# Reshaping a minibinder's interface with a GyrI-like protein

The target, a bacterial GyrI-like small molecule binding domain-containing protein: MKLDLFKENKADYVAPKQPKLVSIKECCYLAINGQGAPGSAGFQEAIEALYAMAYTIKMTRKAAGKGDYTICKLEAQWWYEGNEDVAEVSQDQWSWQLLIRTPDTVEQADLQAASEVLIKKGKSTLTGNVQLIHLEEGRCLQVLHVGPYEDECRSIELLKDHAKELGLVFSGNHHEIYISDPRRTPAERLKTILRYPVSELEEGLPS

The starting minibinder, 69 residues long: DDDEVELEIELKNGDTYTITVKKDKGKLWTEDDVTIFAYSYKNDDGDDSYQVFVEKKDGEDEEYEVKVN

Folding the sequences together gives this model.
């Protein structure tokens, strides 16, 4: 039997074209951190390392009789670590964390076993930076963005406007879930889930 | 490109996929119900070798063969 986390957690991926509140419980991820623009060589190398680790863990667990699962779609969180708004900063200064969601049965020992396989194959440079992490984003607003990545500002404005209508503000990192493969999907049909954790404004303050 | 290798991947059901992988790089390929991830490495004897993973949407891996061109 092969576990598919996307199908088992449909509520986490509800993203209509209008923003919607969702509650995102703690999730387990393979993660790799970096800095720089989307599409940079470092970004691409990190994606390759993340997938090499993800598929090697799947393979070694299956061979050990620990079950099997579908590799989830790529996700990323984006932020800027300085004092400026991330929207005001060149993309080559953005920080990112690339993510692939894993079953909670995947443990640190599984990463160690997969790392040993990859080291023997000479694939140790970035794969050693892949970590197993847990994130709980809690209450979030999500929207489905359909179209080129460069048009995301329009969908982000929808999220901001909806947050304002609900008395909420963004309280965490910009999170993207890449539903479509950009190499096989025309830009105008790309589907990306955009997610922001939200929190309430202080009650009673004039604005 | 001199540092690219063409891999032919034939599934048990007879479907074939051709992908190109650069030496020392990986490649993710998705077509319809099939996802293929491949990367190159040097084996214990120092020869070029390739690891290929094939995954179908319906939750079952396919048996497959790989030919290097």
């Amino acid at each position: 039997m092969k576990l598919d986390l996307f199908k088992e957690n449909k509520a986490d991926y509800v993203a209509p074209k209008q923003p919607k509140l969702v509650s995102i419980k703690e999730c387990c991820y393979l993660a790799i951190n970096g800095q720089g623009a989307p599409g940079s060589a470092g970004f691409q190398e990190a994606i390759e390392a993340l997938y090499a680790m993800a598929y090697t863990i799947k393979m070694t667990r299956k061979a050990a009789g620990k079950g099997d699962y579908t590799i989830c779609k790529l996700e990323a969180q984006w932020w800027y670590e300085g004092n400026e708004d991330v929207a005001e900063v060149s993309q080559d200064q953005w920080s990112w964390q690339l993510l692939i969601r894993t079953p909670d049965t995947v443990e640190q020992a599984d990463l160690q076993a997969a790392s040993e396989v990859l080291i023997k194959k000479g694939k140790s440079t970035l794969t050693g930076n892949v970590q197993l992490i847990h994130l709980e984003e809690g209450r979030c607003l999500q929207v489905l963005h359909v179209g080129p990545y460069e048009d995301e500002c329009r969908s982000i404005e929808l999220l901001k406007d909806h947050a304002k209508e609900l008395g909420l503000v963004f309280s965490g990192n910009h999170h993207e879930i890449y539903i479509s493969d950009p190499r096989r999907t025309p830009a105008e049909r790309l589907k990306t889930i955009l997610r922001y954790p939200v929190s309430e404004l202080e009650e009673g303050l004039p604005s | 490109d001199d540092d690219e290798v063409e891999l032919e991947i034939e599934l048990k059901n007879g479907d074939t996929y051709t992908i190109t992988v650069k030496k020392d790089k990986g490649k993710l390929w998705t077509e319809d119900d099939v996802t293929i991830f491949a990367y190159s490495y040097k084996n214990d004897d120092g020869d070029d070798s390739y690891q290929v993973f094939v995954e179908k949407k319906d939750g079952e891996d396919e048996e497959y063969e790989v030919k290097v061109n």

The binder laid its strands against a mostly helical site. The target's Tyr51, Ala52, Tyr55 and Met59 formed a hydrophobic patch, accompanied by acidic Glu45 and Glu48 and by many basic residues, including Lys2, Lys58, Lys121, Lys123, Arg183 and Arg184. All structures here were predicted, and all binding outcomes were computed from them rather than measured.

## The hydrophobic patch and its acidic neighbour

The first mutant combined Phe37 to Trp with Gln51 to Trp. The binder's Phe37 had rested on the target's Tyr51, Ala52 and Tyr55, while its Gln51 had hydrogen-bonded to target Lys121. The mutant was predicted to perform worse than the starting design and was dropped. It had no reliable bound arrangement, perhaps because one or both indole rings were too bulky.

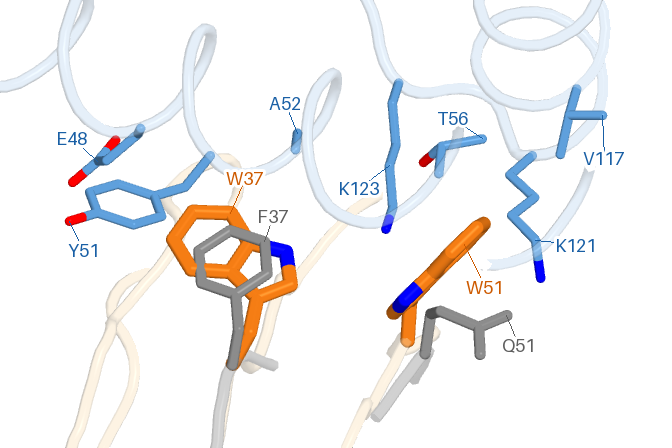
Phe37 to Trp and Gln51 to Trp, with old side chains in gray, new ones in orange, and target residues including Tyr51, Ala52 and Lys121 in blue. In every panel, a dashed line is a polar contact in that particular model; the text follows the consensus of the predictions, so the two can differ.

Gly26 to Ala altered a strand residue whose backbone had hydrogen-bonded to the target's Glu48. Checked in silico, it looked like a large upgrade, and it became the best design so far. Ala26 kept the hydrogen bond and also packed against Glu48, while the binder's Glu55 gained packing against target Tyr55 and Ile71. The methyl group probably filled a small gap, and it may also have steadied the strand, since alanine allows less backbone freedom than glycine.

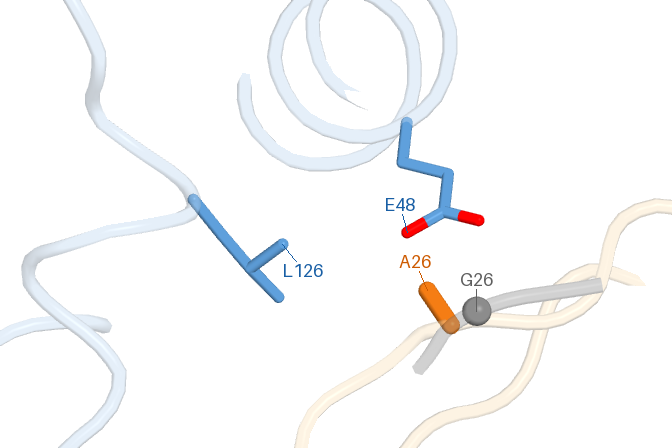
Gly26 to Ala, beside the target's Glu48 and Leu126.

## The basic residues and the aromatic contacts

With Ala26 carried forward, the next mutant paired Glu31 to Asp with Glu55 to Leu. Glu31 had lain against the target's Arg184. Glu55 had formed salt bridges with target Lys2 and Lys58, hydrogen-bonded to Tyr55 and the Ile71 backbone, and packed against Tyr55, Thr70 and Ile71. With these replacements, the modelled binder appeared to bind far less tightly than the best design so far, and it could not be placed with confidence. A leucine side chain makes neither salt bridges nor hydrogen bonds, a plausible cause, although the two replacements were not separated.

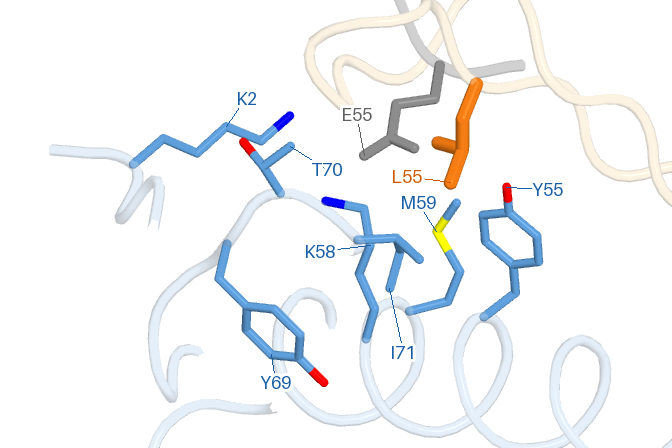
Glu55 to Leu, among the target's Lys2, Tyr55, Lys58, Thr70 and Ile71.

Tyr41 to Trp came with Glu60 to Leu. Tyr41 had leaned on the target's Lys121, whereas Glu60, in a loop, had only grazed target Met1. The prediction flagged this mutant as probably far looser than the best design so far. No dependable complex emerged. The larger ring may have fitted poorly against the lysine, or losing an acid near a basic surface may have mattered.

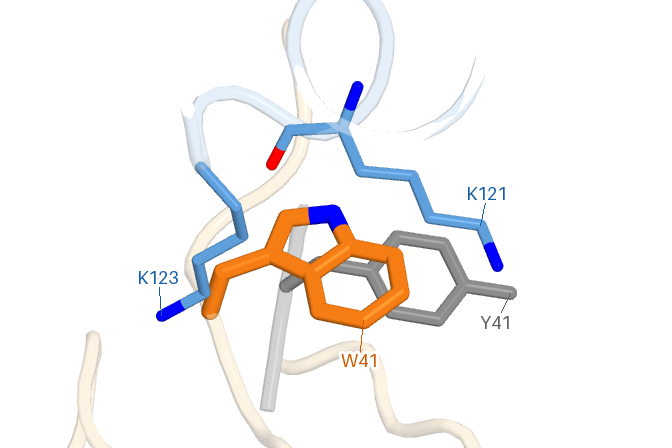
Tyr41 to Trp, laid onto the earlier design's pose, with the target's Lys121 and Lys123.

Lys42 to Asn was joined by Phe53 to Met. Lys42 had brushed the target's Lys121, and Phe53 had covered target Tyr55 and Met59. The direction of predicted binding was steeply downward, with the binder's position left uncertain. Flexible methionine may have been a poor substitute for a flat ring on this patch, though asparagine, which is less suited to strands, could also have contributed.

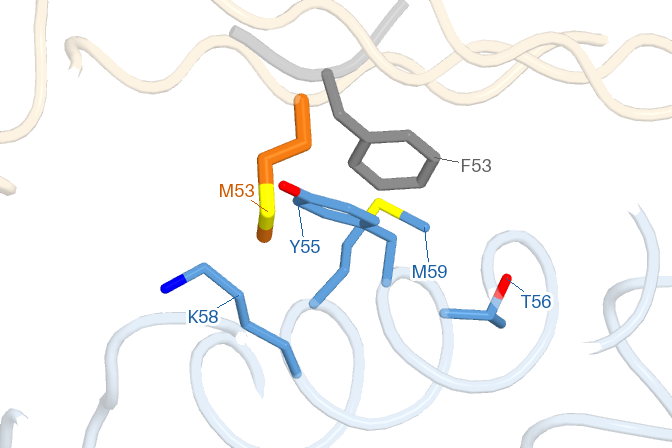
Phe53 to Met, facing the target's Tyr55, Thr56, Lys58 and Met59.

Another mutant combined Glu31 to Asp with Tyr41 to Met, at residues that had packed against the target's Arg184 and Lys121, respectively. It was predicted to perform far worse than the best design so far and yielded no trustworthy contacts. An aromatic ring offers a broad face to lysine's hydrocarbon stem, so losing the tyrosine was one possible explanation.

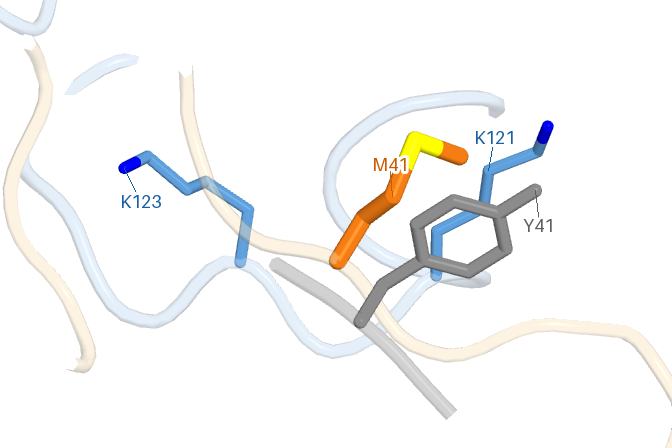
Tyr41 to Met, near the target's Lys121 and Lys123.

Phe37 to Tyr added a hydroxyl to the ring that had sat against the target's Tyr51, Ala52 and Tyr55. In silico, this looked like a severe downgrade, with no convincing bound arrangement. Because the replacement was made alone, the loss could be assigned to it. The site probably lacked either room or a hydrogen-bond partner for the hydroxyl.

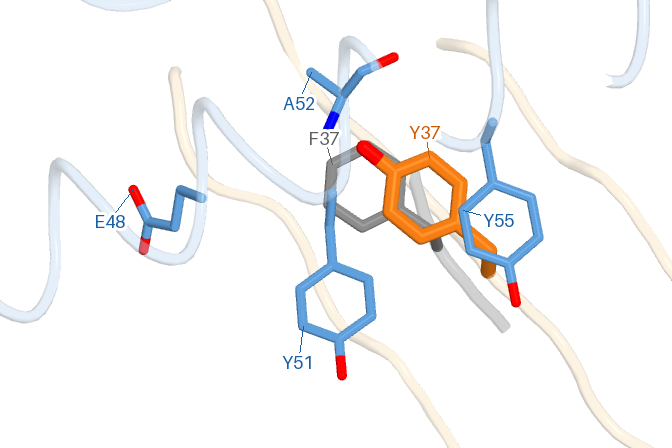
Phe37 to Tyr, with the target's Glu48, Tyr51, Ala52 and Tyr55.

Phe53 to Tyr and Glu55 to Trp changed neighbours on one face of a strand. Both had touched the target's Tyr55, with Phe53 also reaching target Met59 and Glu55 pairing with target Lys2 and Lys58. With this pair, the binder was expected to hold the target far less tightly, and its placement was unresolved. Removing the acid, adding bulk or burying a hydroxyl could each have been responsible.

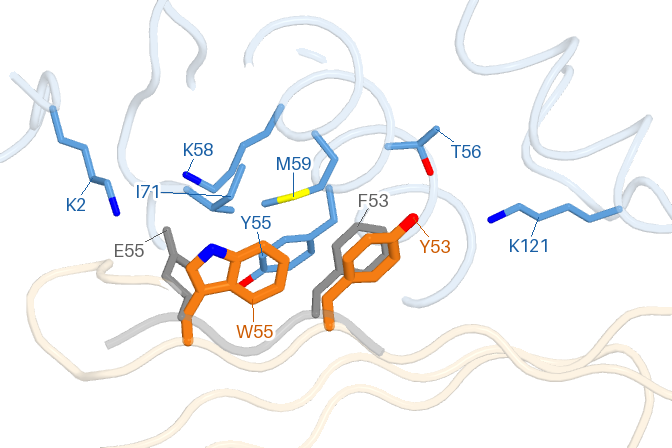
Phe53 to Tyr and Glu55 to Trp, alongside the target's Lys2, Tyr55, Lys58 and Met59.

Tyr41 to Phe was combined with Glu55 to Lys. The former removed a hydroxyl from the ring on the target's Lys121, and the latter reversed the charge facing target Lys2 and Lys58. The calculation marked the mutant as probably much looser than the best design so far. It gave no reliable complex. Repulsion among the lysines was a reasonable inference, although a role for the missing hydroxyl could not be excluded.

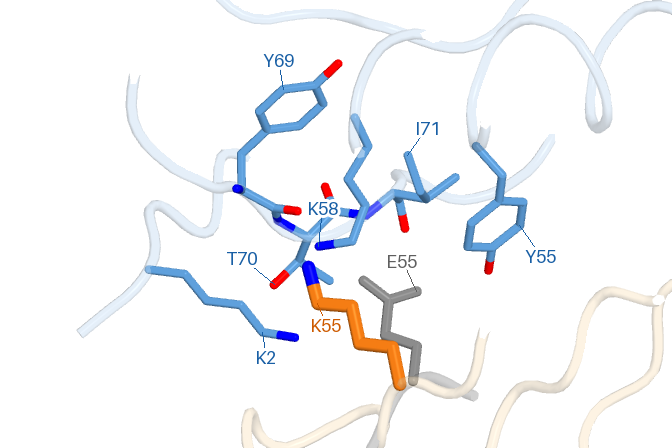
Glu55 to Lys, laid onto the earlier design's pose, with the target's Lys2, Tyr55, Lys58 and Ile71.

Phe37 to Leu put a smaller, branched side chain where the ring had met the target's Tyr51, Ala52 and Tyr55. Computed binding fell sharply, and the binder found no well-defined position. Hydrophobicity alone seemed insufficient here, and the patch probably favored phenylalanine's size and flat shape.

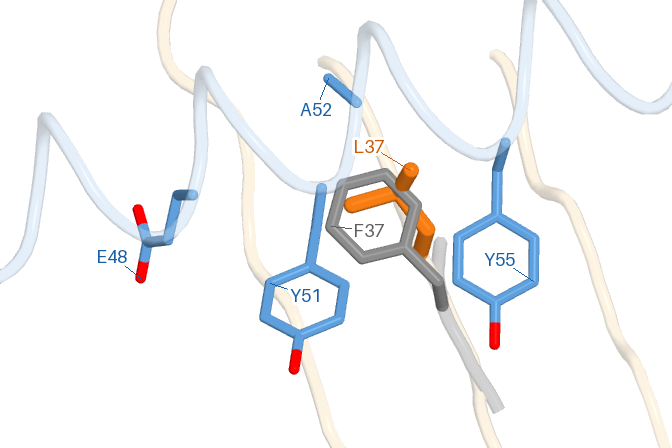
Phe37 to Leu, beside the target's Glu48, Tyr51, Ala52 and Tyr55.

## Around the target's Tyr51 and Tyr55

Leu28 to Trp enlarged a strand residue that had packed against the target's Tyr51 and Arg183 and made a backbone hydrogen bond to that arginine. The mutant was predicted to perform worse than the best design so far, which still carried only Ala26. Trp28 kept the same contacts, but the binder's Glu55 lost its packing against target Tyr55 and Ile71. The larger side chain may have shifted the binder enough to loosen another part of the interface.

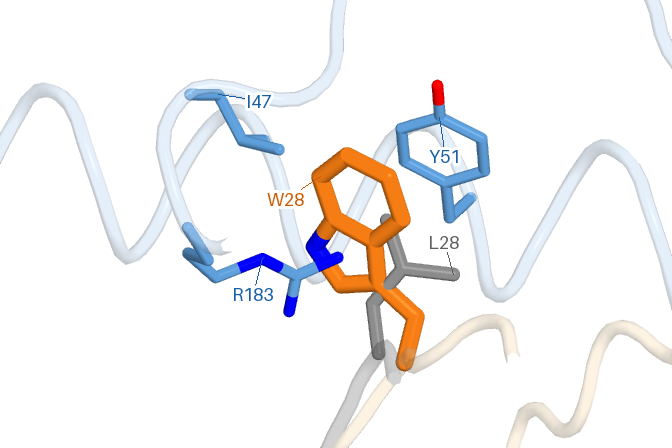
Leu28 to Trp, with the target's Ile47, Tyr51 and Arg183.

Asp15 to Thr accompanied Thr35 to Ser. Asp15 had made no lasting contact with the target, and Thr35 had only skimmed target Tyr55. Checked in silico, the pair looked like a wash, and neither replacement was kept. Thr15 likewise lacked a steady contact and Ser35 still skimmed the tyrosine, which probably explained why so little changed.

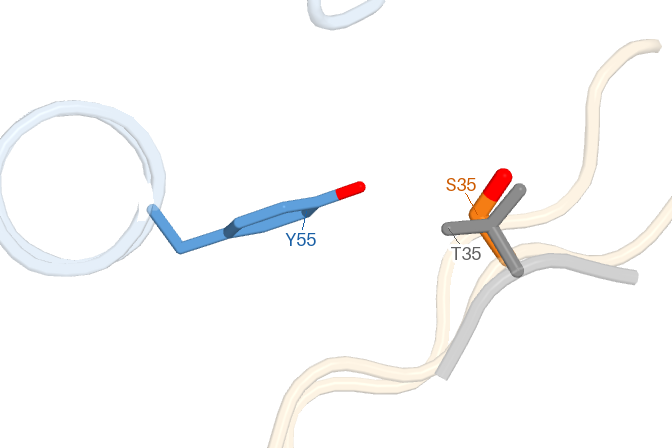
Thr35 to Ser, next to the target's Tyr55.

Phe37 to Ile and Phe53 to Arg replaced the two rings that together had covered the target's Tyr51, Ala52, Tyr55 and Met59. With them, the modelled binder appeared to bind far more weakly, and no credible arrangement was found. Lost aromatic packing was a likely cause, possibly compounded by a new positive charge near target Lys58.

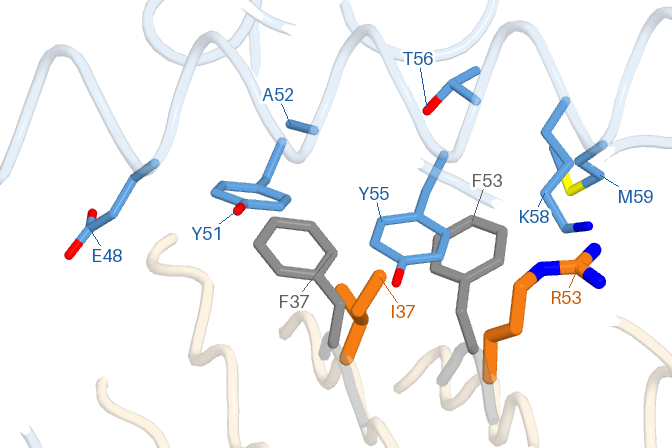
Phe37 to Ile and Phe53 to Arg, laid onto the earlier design's pose, with the target's Tyr51, Ala52, Tyr55, Lys58 and Met59.

Glu55 to Asp shortened the acid that had bridged the target's Lys2 and Lys58 and contacted its Tyr55, Thr70 and Ile71. The prediction flagged it as probably indistinguishable from the best design so far, so Glu55 stayed. Asp55 retained the Lys2 salt bridge, the Ile71 backbone hydrogen bond and packing against Tyr55 and Thr70. It gave up the Lys58 bridge, the Tyr55 hydrogen bond and packing against Ile71. Beside the mutants containing leucine, tryptophan or lysine here, this suggested that having a carboxylate mattered more than its exact reach.

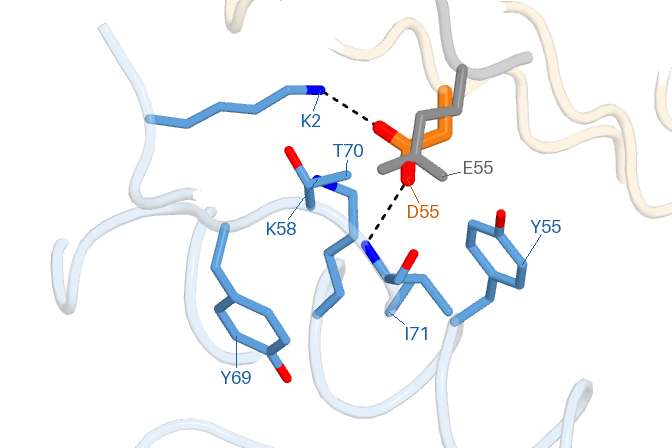
Glu55 to Asp, among the target's Lys2, Tyr55, Lys58, Thr70 and Ile71.

## The binder's loops and the target's charged rim

Lys25 to Arg was paired with Lys42 to Ile. Lys25, in a loop, had formed a salt bridge with the target's Glu45, while Lys42 had made only glancing contact with target Lys121. Predicted binding moved upward, and this mutant became the best design so far. Arg25 paired with target Glu48 instead, Ile42 still only brushed Lys121, and the binder's Gly59 gained a backbone hydrogen bond to target Lys2. The new salt bridge may have helped, as may a strand-favoring isoleucine that removed positive charge near a target lysine, but neither replacement could be credited alone.

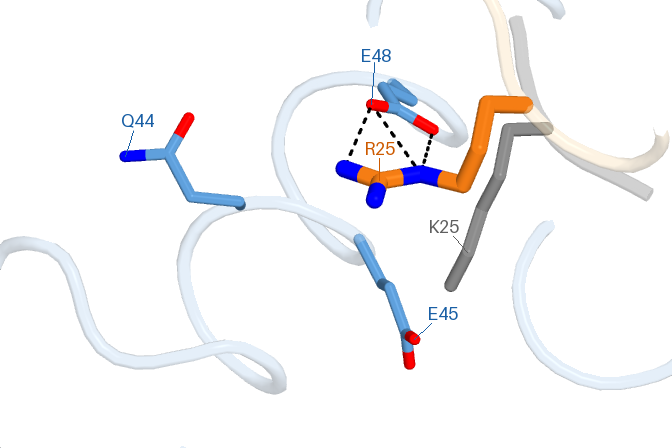
Lys25 to Arg, facing the target's Gln44, Glu45 and Glu48.

On that design, Glu31 to Asp was combined with Lys67 to Pro. By then Glu31 only grazed the target's Arg184, and Lys67 had no persistent target contact. The mutant was predicted to perform better than the best design so far, and both replacements were kept. Asp31 still grazed the arginine and Pro67 made no steady contact, so local contacts did not explain the gain.

Elsewhere, the binder's Asp24 gained a salt bridge to target Lys123, and its Ile42 formed a backbone-to-backbone hydrogen bond with target Lys121. Binder Ser40 exchanged its hydrogen bond to Lys123 for packing, while binder Tyr39 stopped packing against both lysines. A small repositioning may have been responsible. The result also suggested that the earlier mutants containing Asp31 had suffered mainly from their other replacements, although the background had since changed.

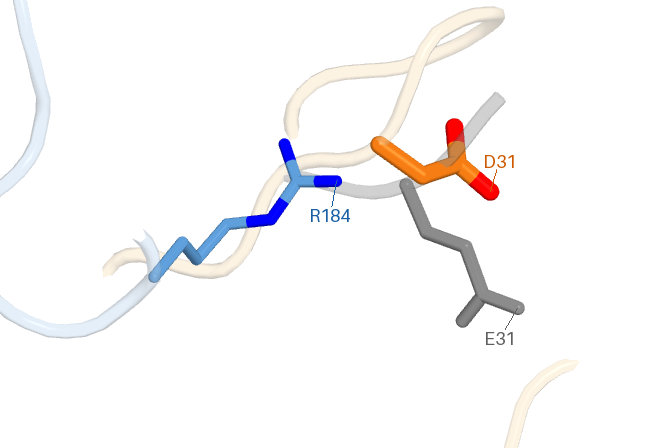
Glu31 to Asp, beside the target's Arg184.

## The whole interface

The best design overall carried Lys25 to Arg, Gly26 to Ala, Glu31 to Asp, Lys42 to Ile and Lys67 to Pro. It was predicted to bind far better than the starting design, and its interface was modelled with confidence.

Its sequence: DDDEVELEIELKNGDTYTITVKKDRAKLWTDDDVTIFAYSYINDDGDDSYQVFVEKKDGEDEEYEVPVN

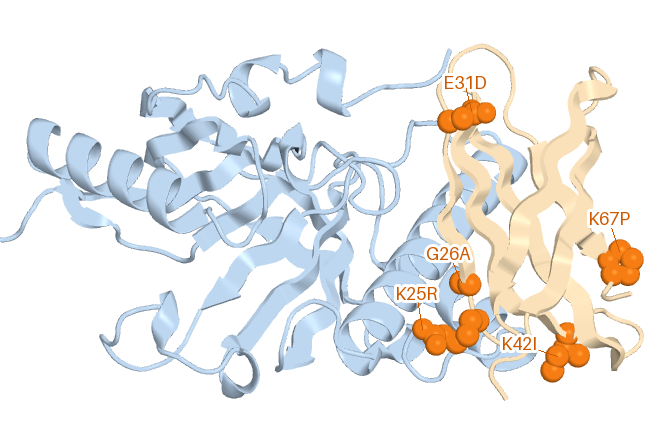
The final complex, with the target in pale blue, the binder in pale orange and the side chains that differ from the start as orange spheres.

The predictions favored phenylalanine at binder positions 37 and 53, covering the target's Tyr51, Ala52, Tyr55 and Met59. The evidence was clearest at position 37, where tyrosine and leucine each caused a large computed loss on their own. They also favored alanine over glycine at binder position 26, against target Glu48, and an acid of either length at position 55, near target Lys2 and Lys58. Binder Tyr41 seemed worth keeping against target Lys121, although it, like Phe53, was only ever replaced alongside another residue.

Around these positions, the favored design met target Glu48 with Arg25 and the target's lysines with Asp24, Asp44, Asp48, Glu60 and Asp61. Arg25 with Ile42, and Asp31 with Pro67, were supported only as pairs. The predictions argued against enlarging the binder's Leu28 to tryptophan, altering its rings on the hydrophobic patch, or removing the negative charge at its position 55.